# Optimizing a nanobody against a Sel1 repeat family protein, one mutant at a time

The target is a Sel1 repeat family protein from Sulfuriferula nivalis; the sequence here may be just one domain of it.

Target sequence: MGWTLTLYQQSATQGYAPAQFQLGIMYDFGKGVQQDYVKAMNWYQKAADQGIAGAQNNLGFIYAKGKGVPQDYIQAMKWYMLAVNNGFTPAMQNMQNIKQLGVAVENGI

Starting nanobody (VHH): QVQLQESGGGLVQAGGSLRLSCAASGGTFSIDVMAWFRQAPGKAREFAAGIEWNTGSTDYEDSVKGRFTISRDNAKNTMYLQMNSLKPEDTAVYYCAAADYYRYGNRFSRGYPDYWGKGTQVTVSS

Numbering is sequential along each chain, not an antibody scheme. The structures and the binding changes below all come from a structure prediction model's view of each variant, so nothing here is measured.

## The first half of CDR3

The first mutant carries three mutations in CDR3: D100R, Y102I and R103S. They flip one charge, remove an aromatic ring and remove a positive charge. The starting nanobody, our first reference, has no pose the model is sure of, so what the old residues touch can't be said. Together, D100R, Y102I and R103S make predicted binding weaker, and the reference stays. The mutant has no trustworthy pose either, so the contacts don't explain the drop, and it can't be pinned on any one of the three.

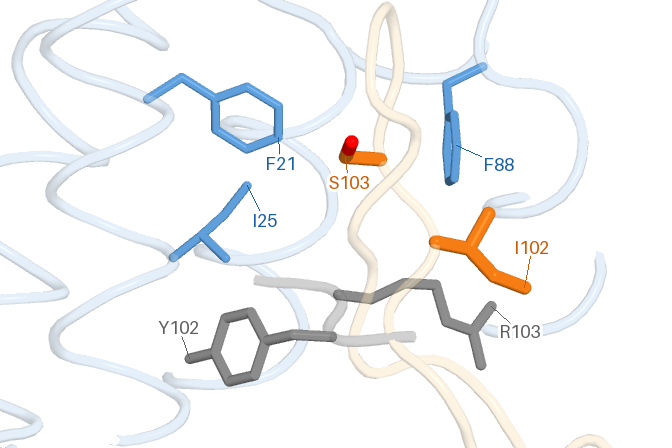
Close-up of R103S and Y102I with the target's Phe21, Ile25 and Phe88; the old side chains are gray, the new ones orange and the target's residues blue. Only one of the repeated predictions is pictured each time, with dashes for its possible hydrogen bonds; the description keeps to bonds found in a majority of the models.

Next is Y101R, also in CDR3, which swaps a large aromatic side chain for a long, positively charged one. Tyr101 has no reliable contacts in the reference. Versus the reference, Y101R is predicted to bind worse, so it is dropped. Arg101 has no dependable pose, which leaves the reason open.

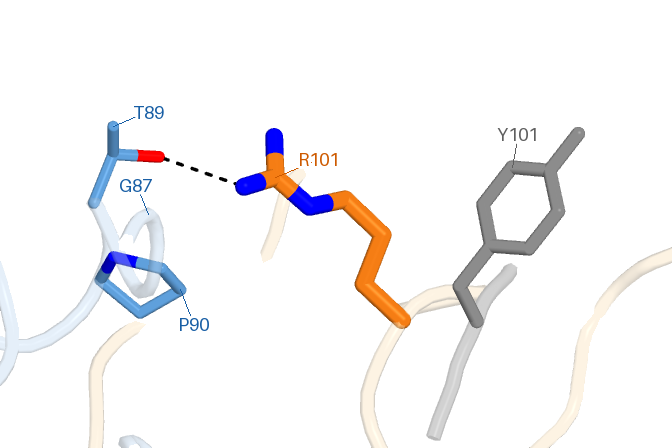
Close-up of Y101R with the target's Gly87, Thr89 and Pro90.

Y104N is a single mutation a little further along the loop. It replaces an aromatic ring with a small polar amide, and again the old residue's surroundings are uncertain. With Y104N in place, predicted binding falls, and the reference is unchanged. The new Asn104 isn't confidently placed, so there is no contact to blame.

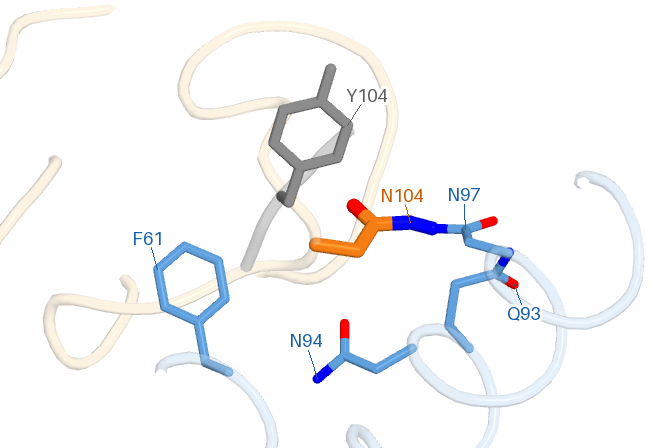
Close-up of Y104N with the target's Phe61, Gln93, Asn94 and Asn97.

R103W trades a positive charge for the bulkiest aromatic side chain. What Arg103 does in the reference is still unknown. R103W makes predicted binding weaker and isn't kept. With no confident pose for Trp103, the structure offers no explanation.

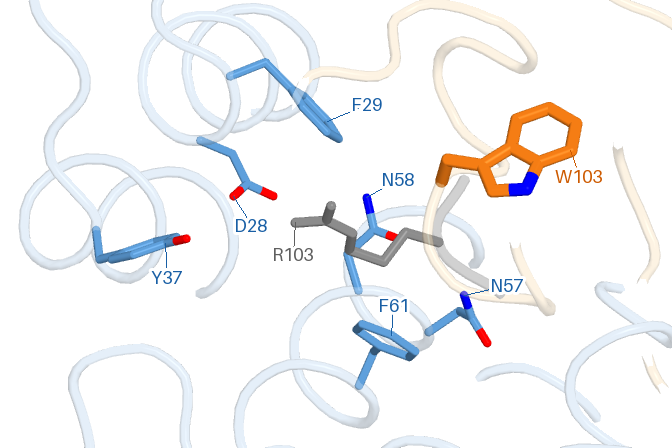
Close-up of R103W with the target's Asp28, Phe29, Tyr37, Asn57, Asn58 and Phe61.

Position 104 comes up again with Y104R, this time putting a long charged side chain where the tyrosine was. Tyr104 still has no contacts we can trust. Versus the reference, Y104R is expected to bind worse, and it goes no further. Arg104 has no clear pose, so the cause stays unresolved.

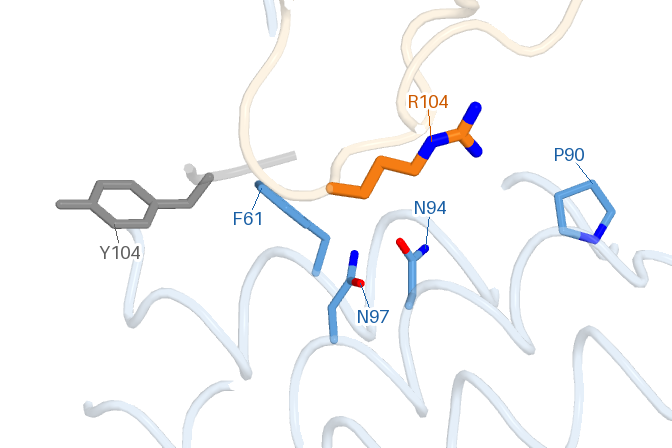
Close-up of Y104R with the target's Phe61, Pro90, Asn94 and Asn97.

Y104V tries a compact, purely hydrophobic side chain at the same spot, starting from the same poorly placed Tyr104. With Y104V in place, predicted binding rises by a large margin, and this mutant becomes the reference. There is now a pose to read: Val104 nestles against the target's Phe21 and Phe88, and its backbone hydrogen-bonds to the target's Asn58. The likely reason is that a modest greasy side chain suits these two aromatic residues better than the polar Asn, the charged Arg or the larger Tyr.

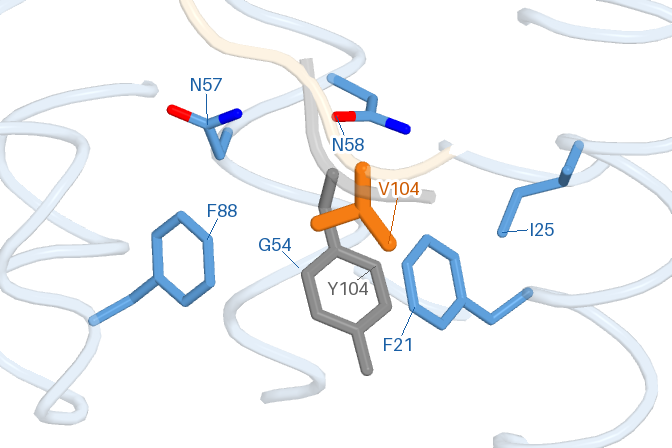
Close-up of Y104V with the target's Phe21, Ile25, Gly54, Asn57, Asn58 and Phe88.

## The second half of CDR3

G111E adds a long, negatively charged side chain where there was none. In the reference, Gly111 is only marginally in contact with the target's Phe29. G111E makes predicted binding stronger, and it is carried forward. Glu111 now packs against Phe29, while the binder's Arg103 gains packing on the target's Asp28. My inference is simply that glutamate has a side chain to lay against Phe29 and glycine doesn't.

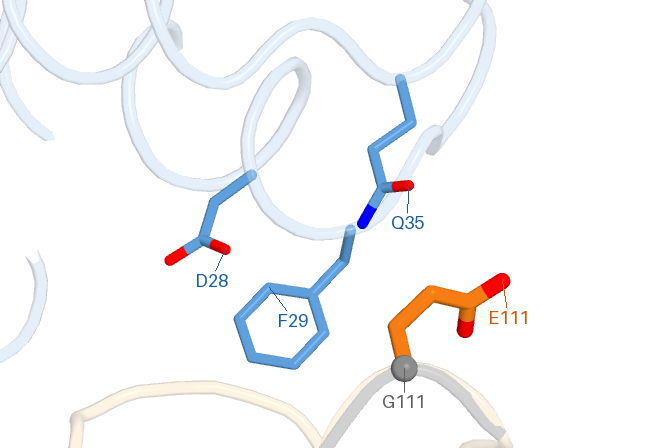
Close-up of G111E with the target's Asp28, Phe29 and Gln35.

The following mutant combines V104Y, N106E and E111G. Two of these restore starting residues, and the third lengthens the side chain at 106 and makes it acidic. Before the change, Val104 sits on the target's Phe21 and Phe88 with its backbone bonded to Asn58, Glu111 packs on Phe29, and Asn106 has only a slight contact with Phe29. Versus the reference, the V104Y, N106E and E111G combination is predicted to bind far worse, so the reference holds. All three positions lose their confident placement. Giving up the contacts of Val104 and Glu111 probably contributes, but the shares can't be separated, and N106E isn't tested alone.

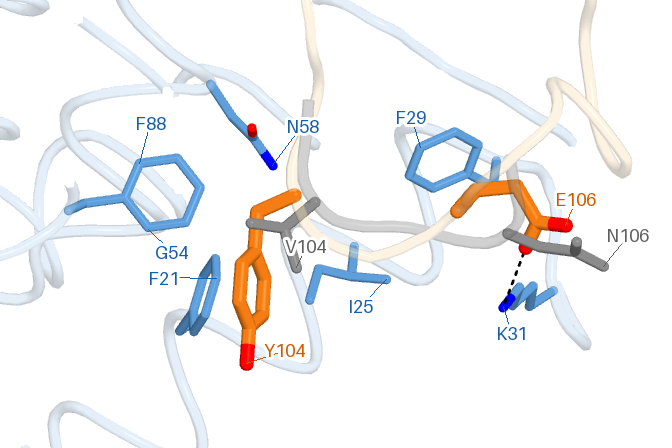
Close-up of V104Y and N106E with the target's Phe21, Ile25, Phe29, Lys31, Gly54, Asn58 and Phe88.

S109A removes one hydroxyl from a CDR3 residue that has only a faint contact with the target's Phe29. With S109A in place, predicted binding falls sharply, and the mutation is rejected. Ala109 has no stable contact. Elsewhere, the binder's Asn106 now packs on Phe29, but its Asp114 loses a salt bridge with the target's Lys67. That lost charge pair is a plausible cause, more so than anything at 109 itself.

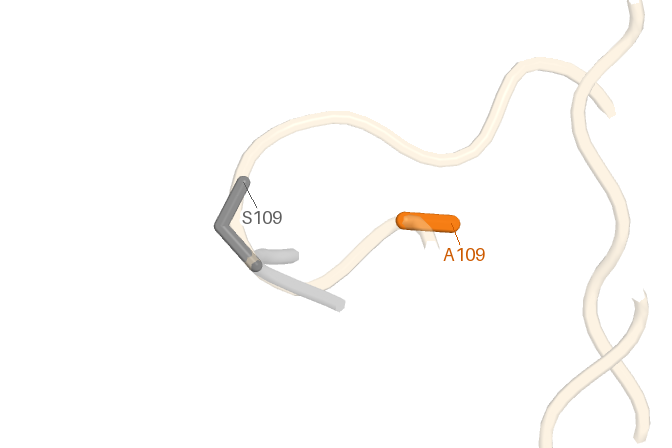
Close-up of S109A, where no target residue is close enough to be drawn.

## The Tyr101 pocket and CDR1

Y101R returns, now against a reference with a readable pose. Tyr101 packs on a broad patch of the target: Phe61, Ala64, Lys65, Asn94, Asn97 and Ile98. Y101R makes predicted binding much weaker, and the tyrosine stays. Arg101 keeps only Phe61 and Lys65, and its positive charge lies close to that lysine's. Like charges repel, which probably adds to the cost of the lost packing.

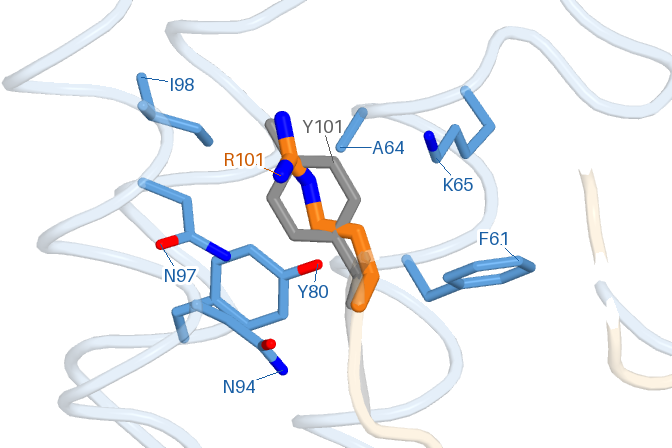
Close-up of Y101R with the target's Phe61, Ala64, Lys65, Tyr80, Asn94, Asn97 and Ile98.

S30L moves to CDR1, where Ser30 hydrogen-bonds to the target's Gln93. The mutation swaps a small polar side chain for a larger hydrophobic one. Versus the reference, S30L is predicted to bind about equally well, so there is no reason to adopt it. Leu30 packs on the target's Gln96 and Asn97, and its backbone hydrogen-bonds to Asn97. It looks like an even trade, with one set of contacts standing in for another.

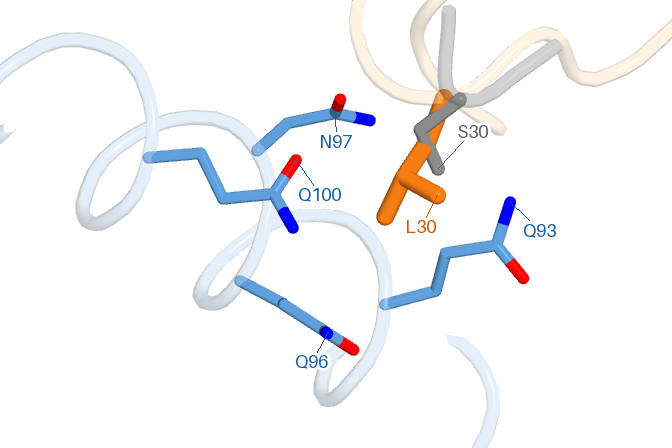
Close-up of S30L with the target's Gln93, Gln96, Asn97 and Gln100.

V104G strips the side chain from Val104, the residue packed on the target's Phe21 and Phe88 with a backbone hydrogen bond to Asn58. With V104G in place, predicted binding falls a long way, and valine is retained. Gly104 keeps the backbone bond to Asn58 but loses both phenylalanines. That suggests the hydrophobic side chain matters, and that the backbone bond alone isn't enough.

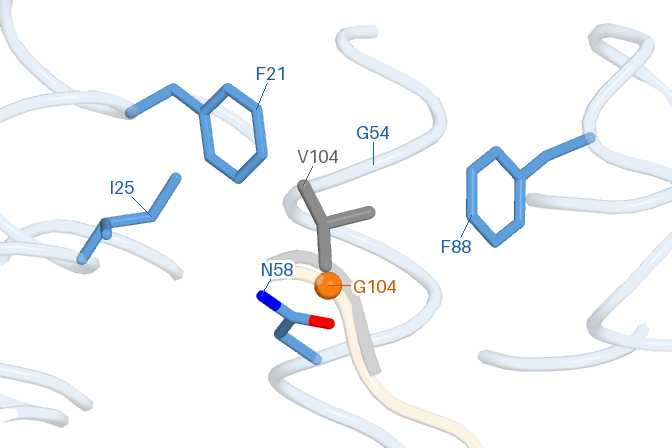
Close-up of V104G with the target's Phe21, Ile25, Gly54, Asn58 and Phe88.

Y101W keeps an aromatic side chain at 101 but makes it bigger. The tyrosine it replaces still covers Phe61, Ala64, Lys65, Asn94, Asn97 and Ile98. Y101W makes predicted binding weaker, and it isn't carried forward. Trp101 keeps every one of those contacts and adds the target's Tyr80, so the contact list doesn't explain the loss. Tryptophan's extra bulk may fit less comfortably here, but that is a guess.

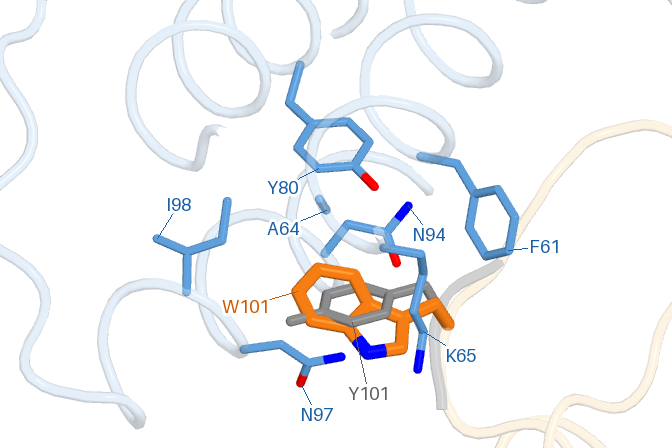
Close-up of Y101W with the target's Phe61, Ala64, Lys65, Tyr80, Asn94, Asn97 and Ile98.

## Around Phe29 and Lys31

Another triple mutant brings E52D in CDR2 with N106D and P113F in CDR3. Glu52 and Pro113 have no steady contact with the target, and Asn106 just grazes Phe29. Versus the reference, the E52D, N106D and P113F combination is predicted to bind better, and all three mutations are carried forward. Asp106 packs on Phe29 and forms a salt bridge with the target's Lys31, while Ser30 loses its hydrogen bond to Gln93. Asp52 and Phe113 still touch nothing steadily. The new charge pair is the obvious candidate for the gain, but no mutant isolates it from the other two changes.

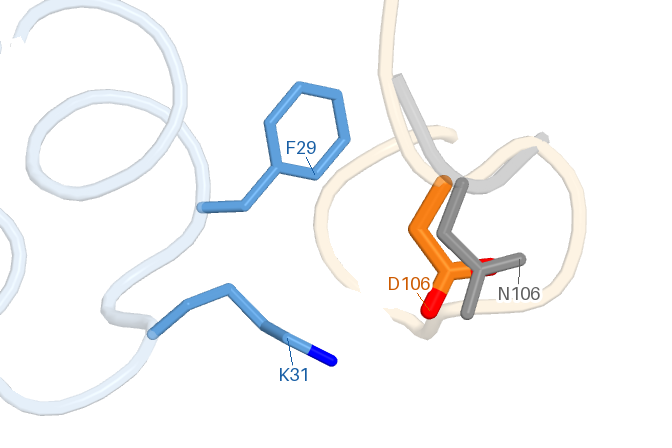
Close-up of N106D with the target's Phe29 and Lys31.

Y112L replaces an aromatic CDR3 residue that packs on the target's Phe29 with a smaller, non-aromatic hydrophobic one. With Y112L in place, predicted binding drops steeply, and the reference stands. Leu112 makes no steady contact, and the neighboring Glu111 loses its packing on Phe29 as well. Tyrosine's larger aromatic side chain is probably what covers Phe29 here; being hydrophobic isn't sufficient.

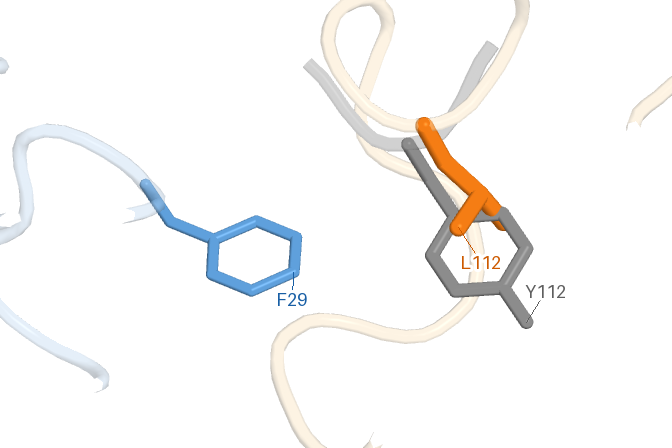
Close-up of Y112L with the target's Phe29.

R110E reverses a charge in CDR3, at a residue with no steady contact with the target. R110E makes essentially no difference to predicted binding, and the reference is kept. Glu110 makes no steady contact either, which probably explains why even a full charge reversal goes unnoticed.

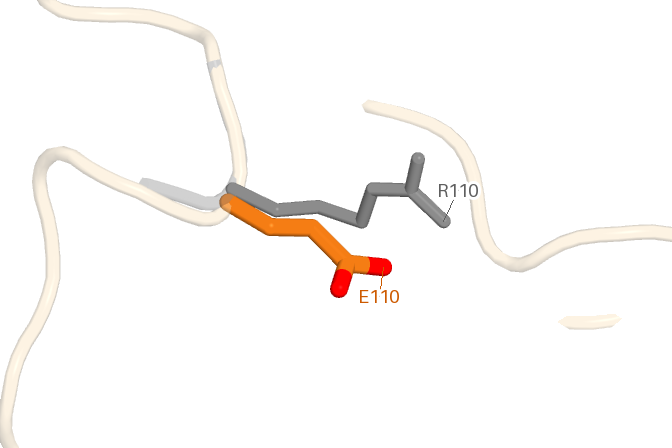
Close-up of R110E, where no target residue is close enough to be drawn.

S109A gets a second look now that Asp106 is present. Ser109 is still at the edge of contact with Phe29. Versus the reference, S109A is predicted to bind about equally well this time, and it isn't adopted. Ala109 packs on Phe29, and the loss at Asp114 seen earlier doesn't recur, which may be why the penalty disappears.

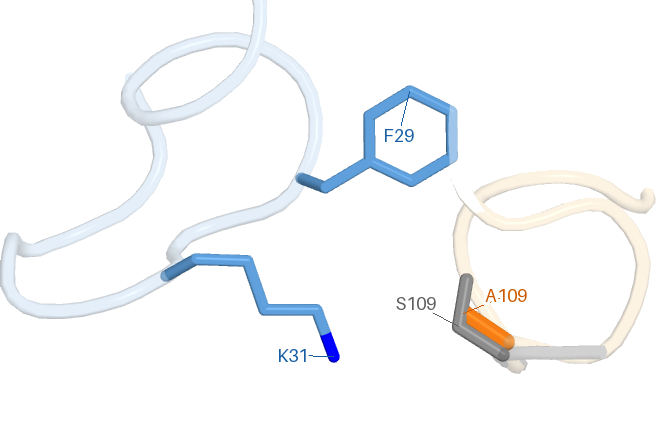
Close-up of S109A with the target's Phe29 and Lys31.

## The lysine side of the interface

The next mutant joins S30G in CDR1 to D100P and D114N in CDR3. In the reference, Ser30 now hydrogen-bonds to the target's Gln100. Asp100 forms a salt bridge with Lys65, and its backbone bonds to Asn97. Asp114 packs on Lys65 and forms salt bridges with both Lys65 and Lys67. With S30G, D100P and D114N in place, predicted binding falls heavily, and none is kept. Gly30 and Pro100 each have a backbone hydrogen bond to Asn97, and Asn114 packs on Phe61 and Lys65, but the salt bridges at 100 and 114 are gone. Tyr101 also loses Ala64, and Asp106 loses its salt bridge with Lys31. Removing two acids that face lysines is a likely cause, though the three mutations can't be told apart.

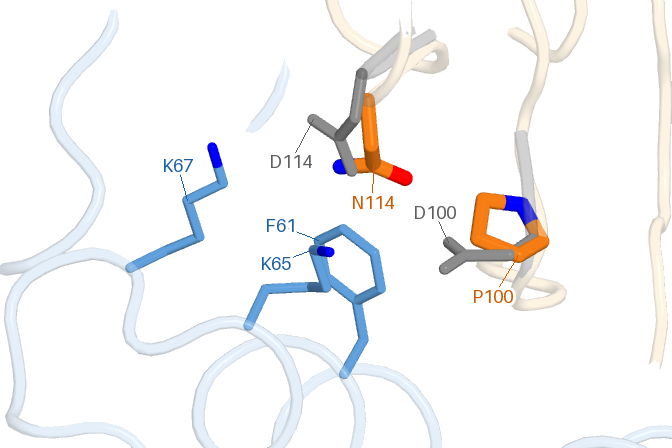
Close-up of D114N and D100P with the target's Phe61, Lys65 and Lys67.

Y101W is also retried against the newer reference, where Tyr101 holds the same six target residues as before. Y101W makes predicted binding much weaker, and the reference keeps its tyrosine. Trp101 retains all six and adds Tyr80 and Leu101. More contacts come with a worse prediction again, so the contacts don't account for it; excess size remains only a possibility.

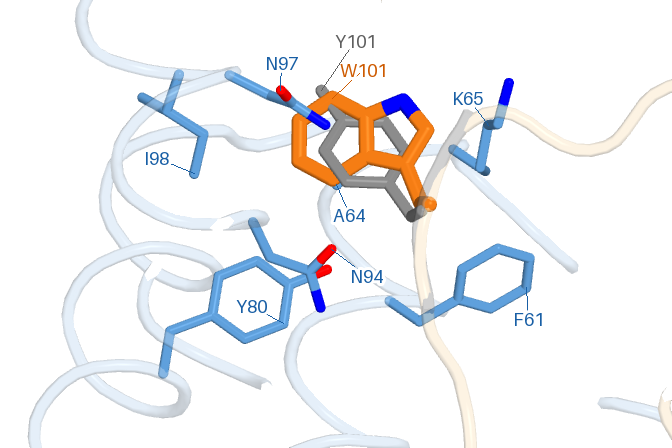
Close-up of Y101W with the target's Phe61, Ala64, Lys65, Tyr80, Asn94, Asn97 and Ile98.

## The complete interface

The overall best is the reference that has stood since E52D, N106D and P113F were added, on top of Y104V and G111E. It is predicted to bind far better than the starting nanobody, with a confidently modelled interface.

Final nanobody: QVQLQESGGGLVQAGGSLRLSCAASGGTFSIDVMAWFRQAPGKAREFAAGIDWNTGSTDYEDSVKGRFTISRDNAKNTMYLQMNSLKPEDTAVYYCAAADYYRVGDRFSREYFDYWGKGTQVTVSS

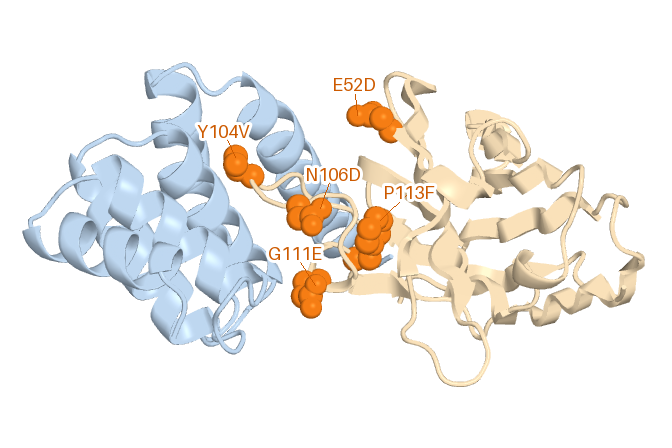
The whole final complex, with the target in pale blue, the binder in pale orange and the side chains that differ from the start as orange spheres.

## What this target wants from a binder

The predictions favor a CDR3-led interface. Position 104 wants a compact hydrophobic side chain against the target's Phe21 and Phe88: valine is the only one tried that does well, while Tyr, Asn, Arg and Gly all fare worse, although the return to Tyr came with other changes. Position 101 wants tyrosine. Arginine and tryptophan each lose twice there, so avoid positive charge near Lys65, and don't assume that a bigger aromatic or a longer contact list helps.

Around Phe29, the predictions favor Tyr at 112 and Glu rather than Gly at 111. Asp106 probably helps by pairing with Lys31, but it arrived with two other mutations. Acids at 100 and 114 suit Lys65 and Lys67, and losing them looks costly, again only in combination with other changes. Arg103 is worth keeping: in the final model it packs on Asp28, Phe29, Asn58 and Phe61 and forms a salt bridge with Asp28, and R103W was predicted to be worse, though before there was a pose to explain it. Tyr102, which packs on Phe88 and Pro90, was changed only as part of a group.

Position 110 tolerates a charge reversal, and position 30 accepts Leu as well as Ser. Position 109 depends on its surroundings, so a mutation that fails there once may merit retesting after the neighboring residues change.